Target, a response regulator receiver from Hyphomicrobiales: MRIGVDTSRTDNKRVFVVSGDEVTSAILTFMLTDGNETHELRDIEAAFEKGAEWKPDLLLVDAALVKAQGLSVLQDIAYRLPGAKVAIVVEEKDSGDAKTWVGAGAHAIIAHPLTIEAVRRQTDILLGRLSTKPKVQLFPRIPRTGSGV

Starting minibinder: QKEDIIADLEEMLEELEDLEEKVDKKGDPDDSPKKSKHRRRFRQALRRMKRILRRVKKRSSKVSKKSLKKLKRIAEVLYELYEEFEEIVEEQ

The two are predicted to dock like this:
Amino acid sequence: MRIGVDTSRTDNKRVFVVSGDEVTSAILTFMLTDGNETHELRDIEAAFEKGAEWKPDLLLVDAALVKAQGLSVLQDIAYRLPGAKVAIVVEEKDSGDAKTWVGAGAHAIIAHPLTIEAVRRQTDILLGRLSTKPKVQLFPRIPRTGSGV
Amino acid sequence: QKEDIIADLEEMLEELEDLEEKVDKKGDPDDSPKKSKHRRRFRQALRRMKRILRRVKKRSSKVSKKSLKKLKRIAEVLYELYEEFEEIVEEQ
């Protein structure tokens, strides 16, 4: 029942997109709805409320929210949403804080400009879907644009 | 200025609505689940862009140029979603 009609995908993971910027939220949601269940939340408190009902596997948190609440929010996420991975979505001007945020508990940083490839790759890594070695399959899929064959 | 950016966004929206018509024609009701899912995803994303642009136009004097340019990024993502749909259609 939890596995849909698409039997090639058995882990429809739950991703919280946590941003006060509606445009950033929309961009991330559009990139991630294939293969994930996404929920957009405007702030960290809303994420805690939703996560009490429906536990997330991953949070993408806008850096502006981390800066507004301080580094302790990363500890709060780890405590209140145990097991969830956390990626912080940063603007280029904030990239200098990345090491501090990882040291405080963030599992990854996703930097602007946001691209489908970068966001999906980082998400798949955090969700355990992507490794440095191919999974056991009959053949790897290599998407090619422009080749048509 | 802001008016130019809004005009650009409206032109992009018209192009995306033309692409939506193509998605509907290629997404016949007897489609595979994968094709049907991508068609729904594109339509939902386009409806959301329309809602955001409508709100931005209503409050255009209060919205920064930076926010307007960020909306162009939504349209670019929609073009990319359309390209993904086209690849799925060509594979079937």

All structures and binding effects described here are predicted by computation, and none has been measured in a laboratory.

## Variant 1: A45V

Ala45, in the binder's helix 2, rests against target Phe30. What does A45V do?

Result: The variant scores below the starting design, which remains the working design. Val45 still meets Phe30, but the binder shifts and its Arg73 leaves target Ile27. There may be too little room for a branched side chain.

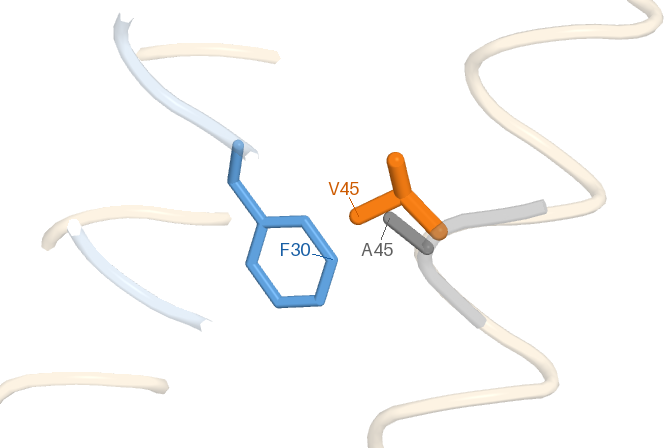
A45V beside target Phe30, with the old side chain gray, the new one orange and target residues blue. Throughout, dashed lines are the polar contacts of just the one model drawn; the text counts only contacts that most of the models share.

## Variant 2: K34W and E91Y

Neither binder Lys34 (helix 2) nor binder Glu91 (helix 3) touches the target steadily. How do the aromatic substitutions K34W and E91Y fare?

Result: Together they are expected to hurt. Trp34 finds no lasting partner, while Tyr91 reaches target Arg141. The binder moves, trading some contacts for others, and its Glu80 loses target Ile116. Neither substitution can be blamed separately.

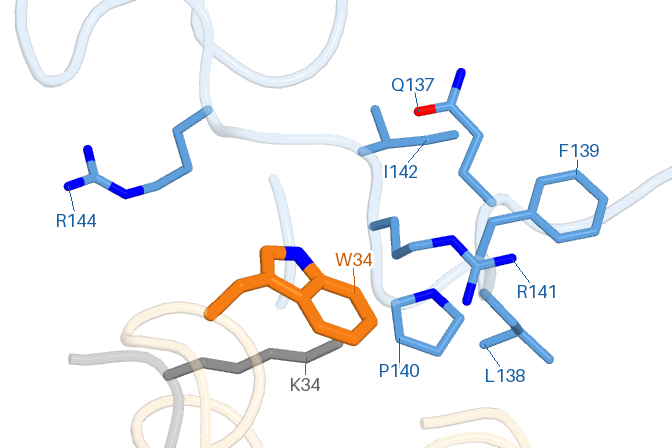
K34W, shown with target residues including Phe139, Pro140 and Arg141.

## Variant 3: K34R and E84D

Binder Glu84, in helix 3, forms a salt bridge with target Arg120, while Lys34 has no steady partner. What follows from K34R and E84D, which preserve charge?

Result: The pair scores below the working design. Arg34 stays unengaged. Asp84 keeps the bridge but lies near target Asp34, and binder Arg73 loses target Ile27. The shorter acid may be less well placed, though its effect is not isolated.

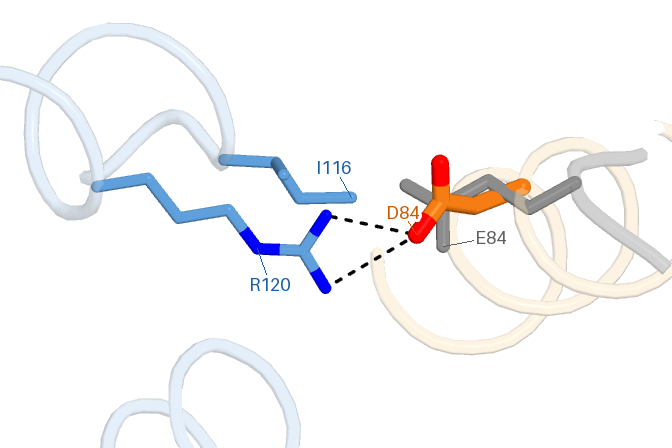
E84D with target Ile116 and Arg120.

## Variant 4: H38V and R48D

In binder helix 2, His38 grazes target Asp34, while Arg48 lies against target Ala26 and Phe30 and pairs with Glu40. What happens with H38V and R48D?

Result: This variant scores far below the working design. It cannot be placed reliably on the target, so its contacts are unknown. A plausible cause is that Asp48 would repel the glutamate that arginine attracts.

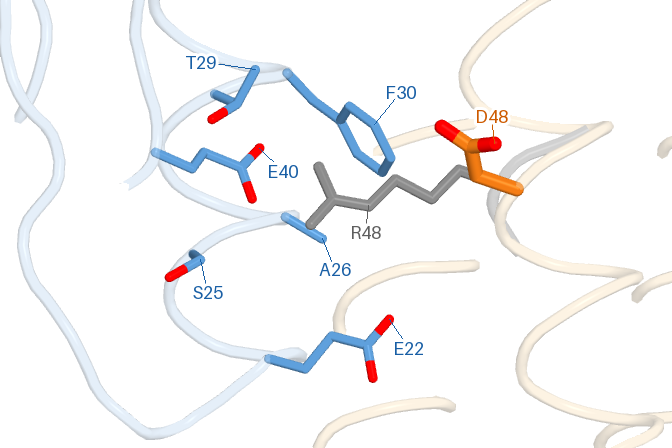
R48D laid onto the working design's pose, near target Ala26, Phe30 and Glu40.

## Variant 5: L71I and E84Q

On binder helix 3, Leu71 touches target Val23 and Glu84 pairs with target Arg120. How do L71I and E84Q compare?

Result: They are predicted to destabilize the complex. Ile71 retains Val23, and Gln84 makes a hydrogen bond in place of the salt bridge. The binder shifts, and its Ile74 loses target Phe30, among other changes. Weaker charge attraction or altered branching could be responsible.

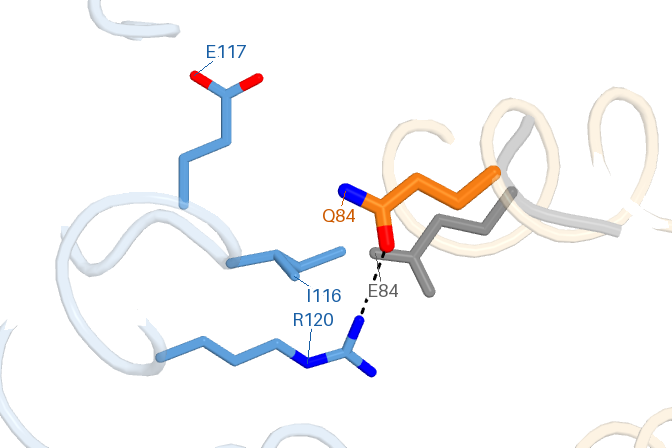
E84Q near target Ile116, Glu117 and Arg120, with the old binder laid onto the new pose.

## Variant 6: S67T and E80H

Also on binder helix 3, Ser67 has no steady contact, and Glu80 leans on target Ile116. What do S67T and E80H do?

Result: The variant scores above the working design and replaces it. Thr67 brushes target Val23, and His80 stays against Ile116. Such similar contacts do not explain the gain or show which substitution supplies it.

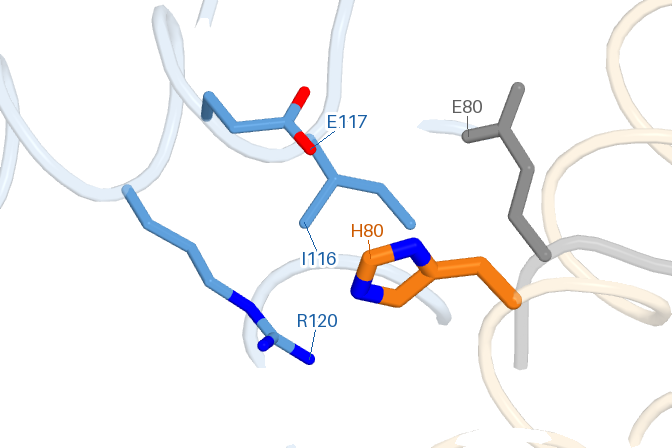
E80H with target Ile116, Glu117 and Arg120.

## Variant 7: I74P

Binder Ile74, in helix 3, sits against the target's hydrophobic Val23, Ile27 and Phe30. What is the effect of I74P?

Result: It is expected to hurt badly. Pro74 keeps Val23 and Ile27, but the binder moves, and its Lys66 and Lys70 lose their salt bridges to target Glu91. Proline cannot donate a backbone hydrogen bond and probably distorts the helix.

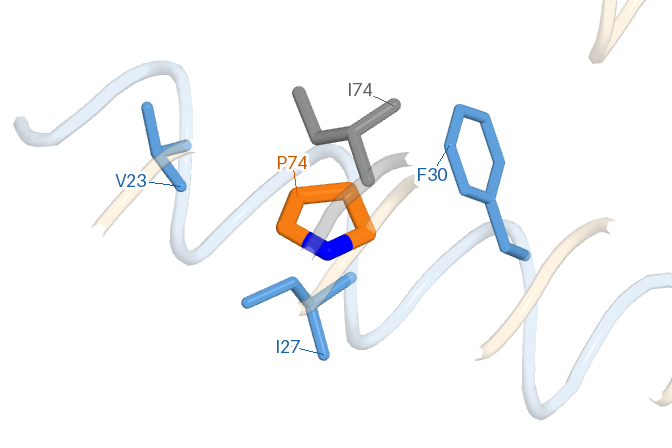
I74P near target Val23, Ile27 and Phe30, with the old binder laid onto the new pose.

## Variant 8: A45I and R48K

Binder Ala45 and Arg48 both touch target Phe30, and the arginine also meets target Ala26 and Glu40. How does A45I with R48K fare?

Result: Strong destabilization is predicted. Ile45 touches Phe30, while Lys48 keeps only the Glu40 salt bridge, and the binder shifts. Crowding at position 45 would fit the A45V outcome, though losing arginine's packing may also matter.

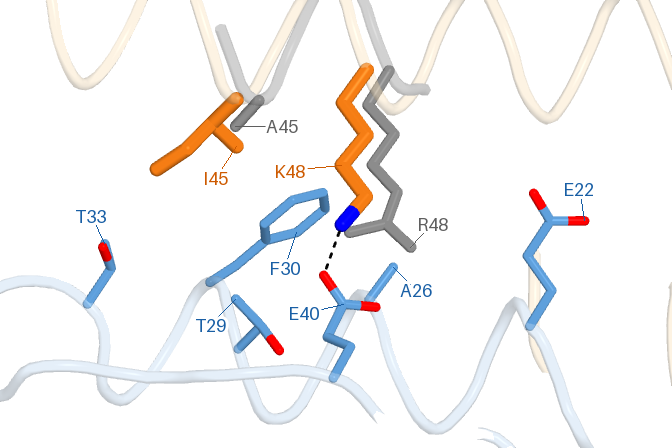
R48K and A45I with target Ala26, Phe30 and Glu40.

## Variant 9: H38A and R41F

Binder Arg41, in helix 2, hydrogen-bonds to the backbone of target Thr33 and forms a salt bridge with target Asp34, which binder His38 skims. What do H38A and R41F change?

Result: The variant scores far below the working design. Ala38 has no steady contact, and Phe41 settles against target Ile3, Phe30 and Thr33 as the binder moves. This packing apparently cannot replace the lost polar interactions.

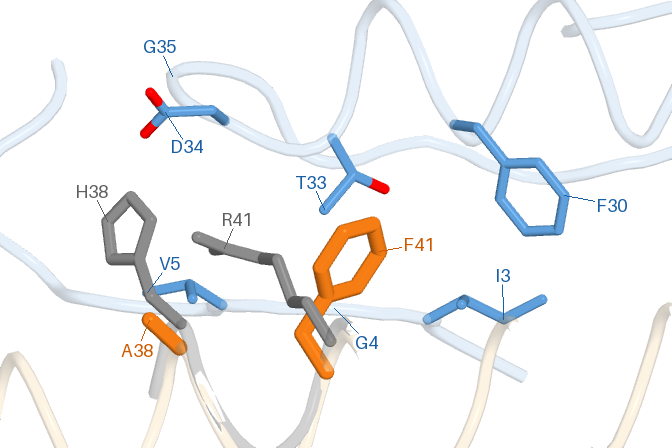
R41F and H38A with target Ile3, Phe30, Thr33 and Asp34.

## Variant 10: A45W and E84D

Binder Ala45 faces target Phe30, and binder Glu84 bridges to target Arg120 near target Asp34. What comes of A45W with E84D?

Result: The pair is expected to hurt greatly. Trp45 spans target Phe30 and Thr33, the binder shifts, and Asp84 has no steady partner. The indole's bulk may push the short acid out of reach, since Asp84 keeps its bridge in variant 3.

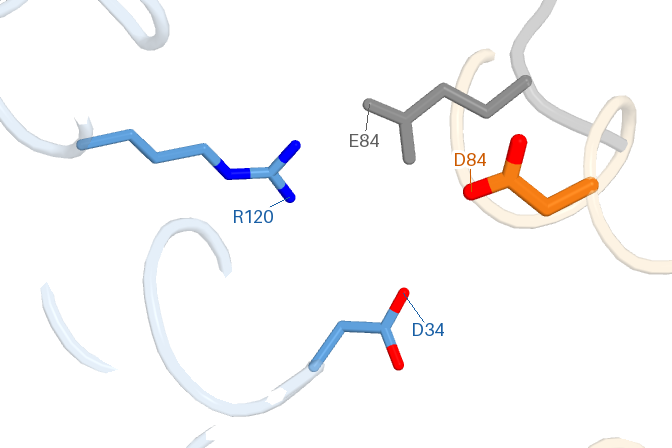
E84D with target Asp34 and Arg120.

## Variant 11: I74L

Binder Ile74 contacts target Val23, Ile27 and Phe30. What happens when I74L moves the side chain's branch outward by one carbon?

Result: This is predicted to stabilize the complex greatly, and the variant becomes the working design. Leu74 lies against target Ala26 and Ile27. Binder Gln44 now reaches target Phe30, and binder Arg41 gains a hydrogen bond to target Thr33. Leucine's shape may let both helices seat better.

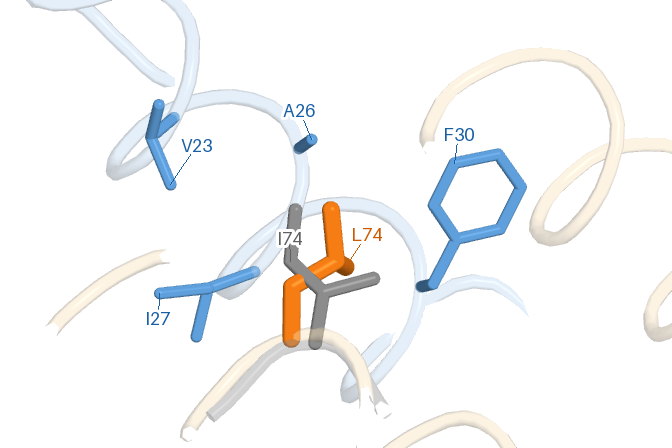
I74L with target Val23, Ala26, Ile27 and Phe30.

## Variant 12: K70L and L81H

In helix 3, binder Lys70 pairs with target Asp21 and Glu91, hydrogen-bonds to Thr24 and touches Val23 and His112. Binder Leu81 only grazes target Phe30 and Arg120. How do K70L and L81H fare?

Result: They score far below the working design. Leu70 meets target Val23 and Ile27, and His81 meets Phe30, while binder Gln44 loses that ring. Removing lysine's charge from an acidic patch is a likely cause, though His81 may contribute.

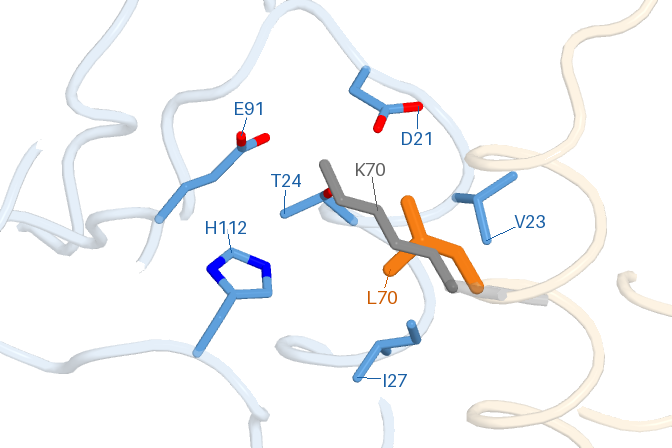
K70L with target Asp21, Val23, Thr24, Ile27, Glu91 and His112.

## Variant 13: R48Y

Binder Arg48 covers target Ala26 and Phe30 while pairing with Glu40. What does R48Y do?

Result: It is predicted to destabilize the complex severely. Tyr48 keeps the packing but offers Glu40 only a hydrogen bond. The binder moves, and its Gln44 leaves Phe30. This suggests that position 48 needs positive charge as well as packing.

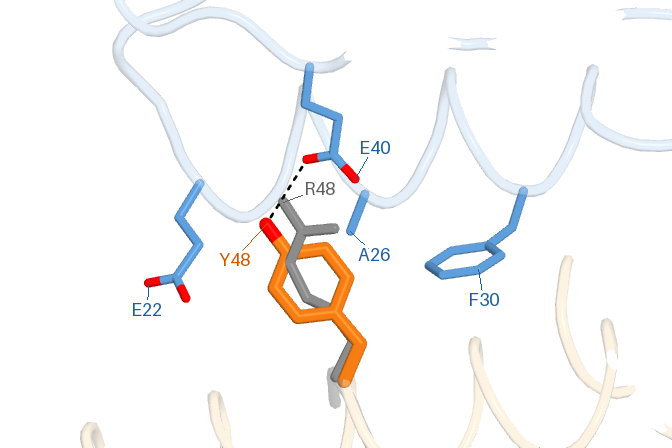
R48Y near target Ala26, Phe30 and Glu40, with the old binder laid onto the new pose.

## Variant 14: K66R

Binder Lys66, in helix 3, sits near the like charge of target Lys93. How does K66R compare?

Result: It scores about level with the working design and is not kept. Arg66 forms a salt bridge with target Glu91 but remains near Lys93. An exposed ion pair in such mixed surroundings may be worth little.

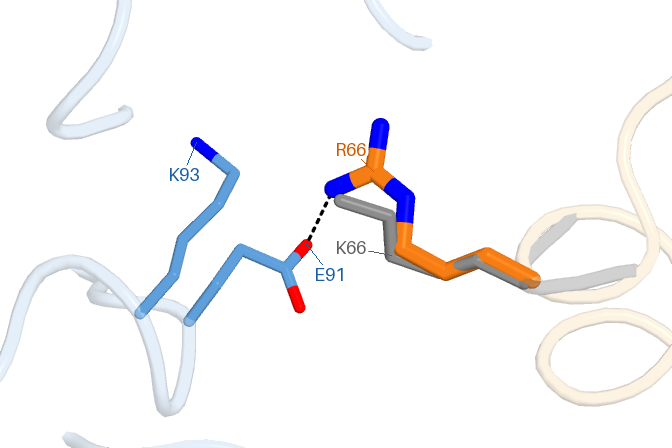
K66R with target Glu91 and Lys93.

## Variant 15: I52L

Binder Ile52, in helix 2, rests on target Glu22 and Val23. What follows from I52L?

Result: Little change is predicted, so Ile52 stays. Leu52 touches the same residues, and binder Lys66 gains contact with target Glu91. Either hydrophobic shape seems to fit.

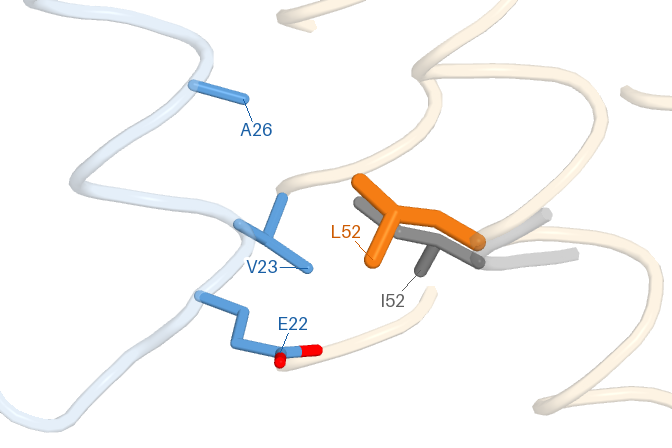
I52L with target Glu22, Val23 and Ala26.

## Variant 16: Q92L

Gln92, in the loop at the binder's C terminus, makes no steady target contact. What does Q92L do?

Result: The expected effect is neutral, and the working design stands. Although binder Arg41 loses a hydrogen bond to target Thr33, Leu92 itself is probably too remote to matter.

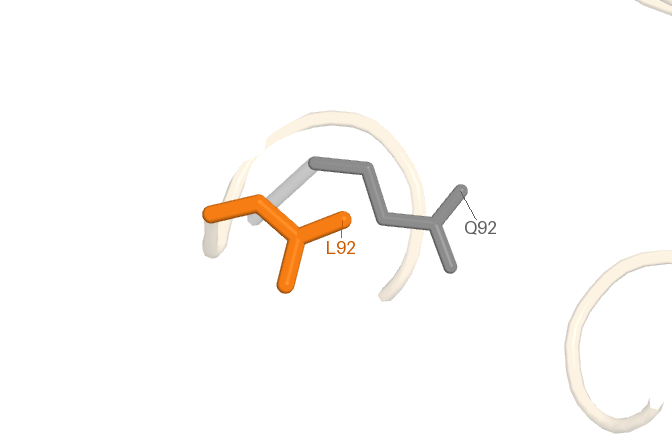
Q92L, with the old binder laid onto the new pose and no target residue close enough to draw.

## What the predictions favor

The best design carries S67T, E80H and I74L, scores far above the start, and has a confidently predicted interface.

Final design: QKEDIIADLEEMLEELEDLEEKVDKKGDPDDSPKKSKHRRRFRQALRRMKRILRRVKKRSSKVSKKTLKKLKRLAEVLYHLYEEFEEIVEEQ

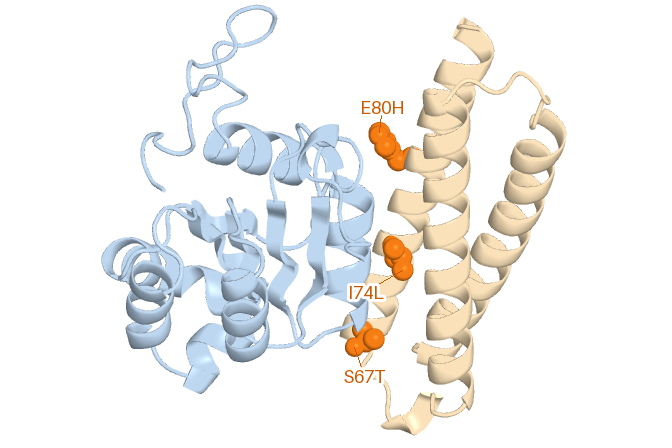
The final complex, with the target pale blue, the binder pale orange, and the S67T, E80H and I74L side chains as orange spheres.

The predictions favor a binder whose helices 2 and 3 cover the target's hydrophobic Val23, Ala26, Ile27 and Phe30. On the binder, that means leucine at 74, a small alanine at 45, and isoleucine or leucine at 52, supported by Gln44, Leu71 and Val77. Binder Arg73 meets target Ile27 and Leu114, and binder His80, favored jointly with Thr67, lies on target Ile116.

Around this core, the predictions favor complementary charges: binder Arg41 with target Asp34, Arg48 with target Glu40, Arg55 with target Glu22, Lys70 with target Asp21 and Glu91, and Glu84 with target Arg120. Much of this evidence comes from paired substitutions, and Arg55 is untested. The changes to avoid are added bulk at 45, proline at 74, and shortening, neutralizing or reversing the charged side chains that form these bridges.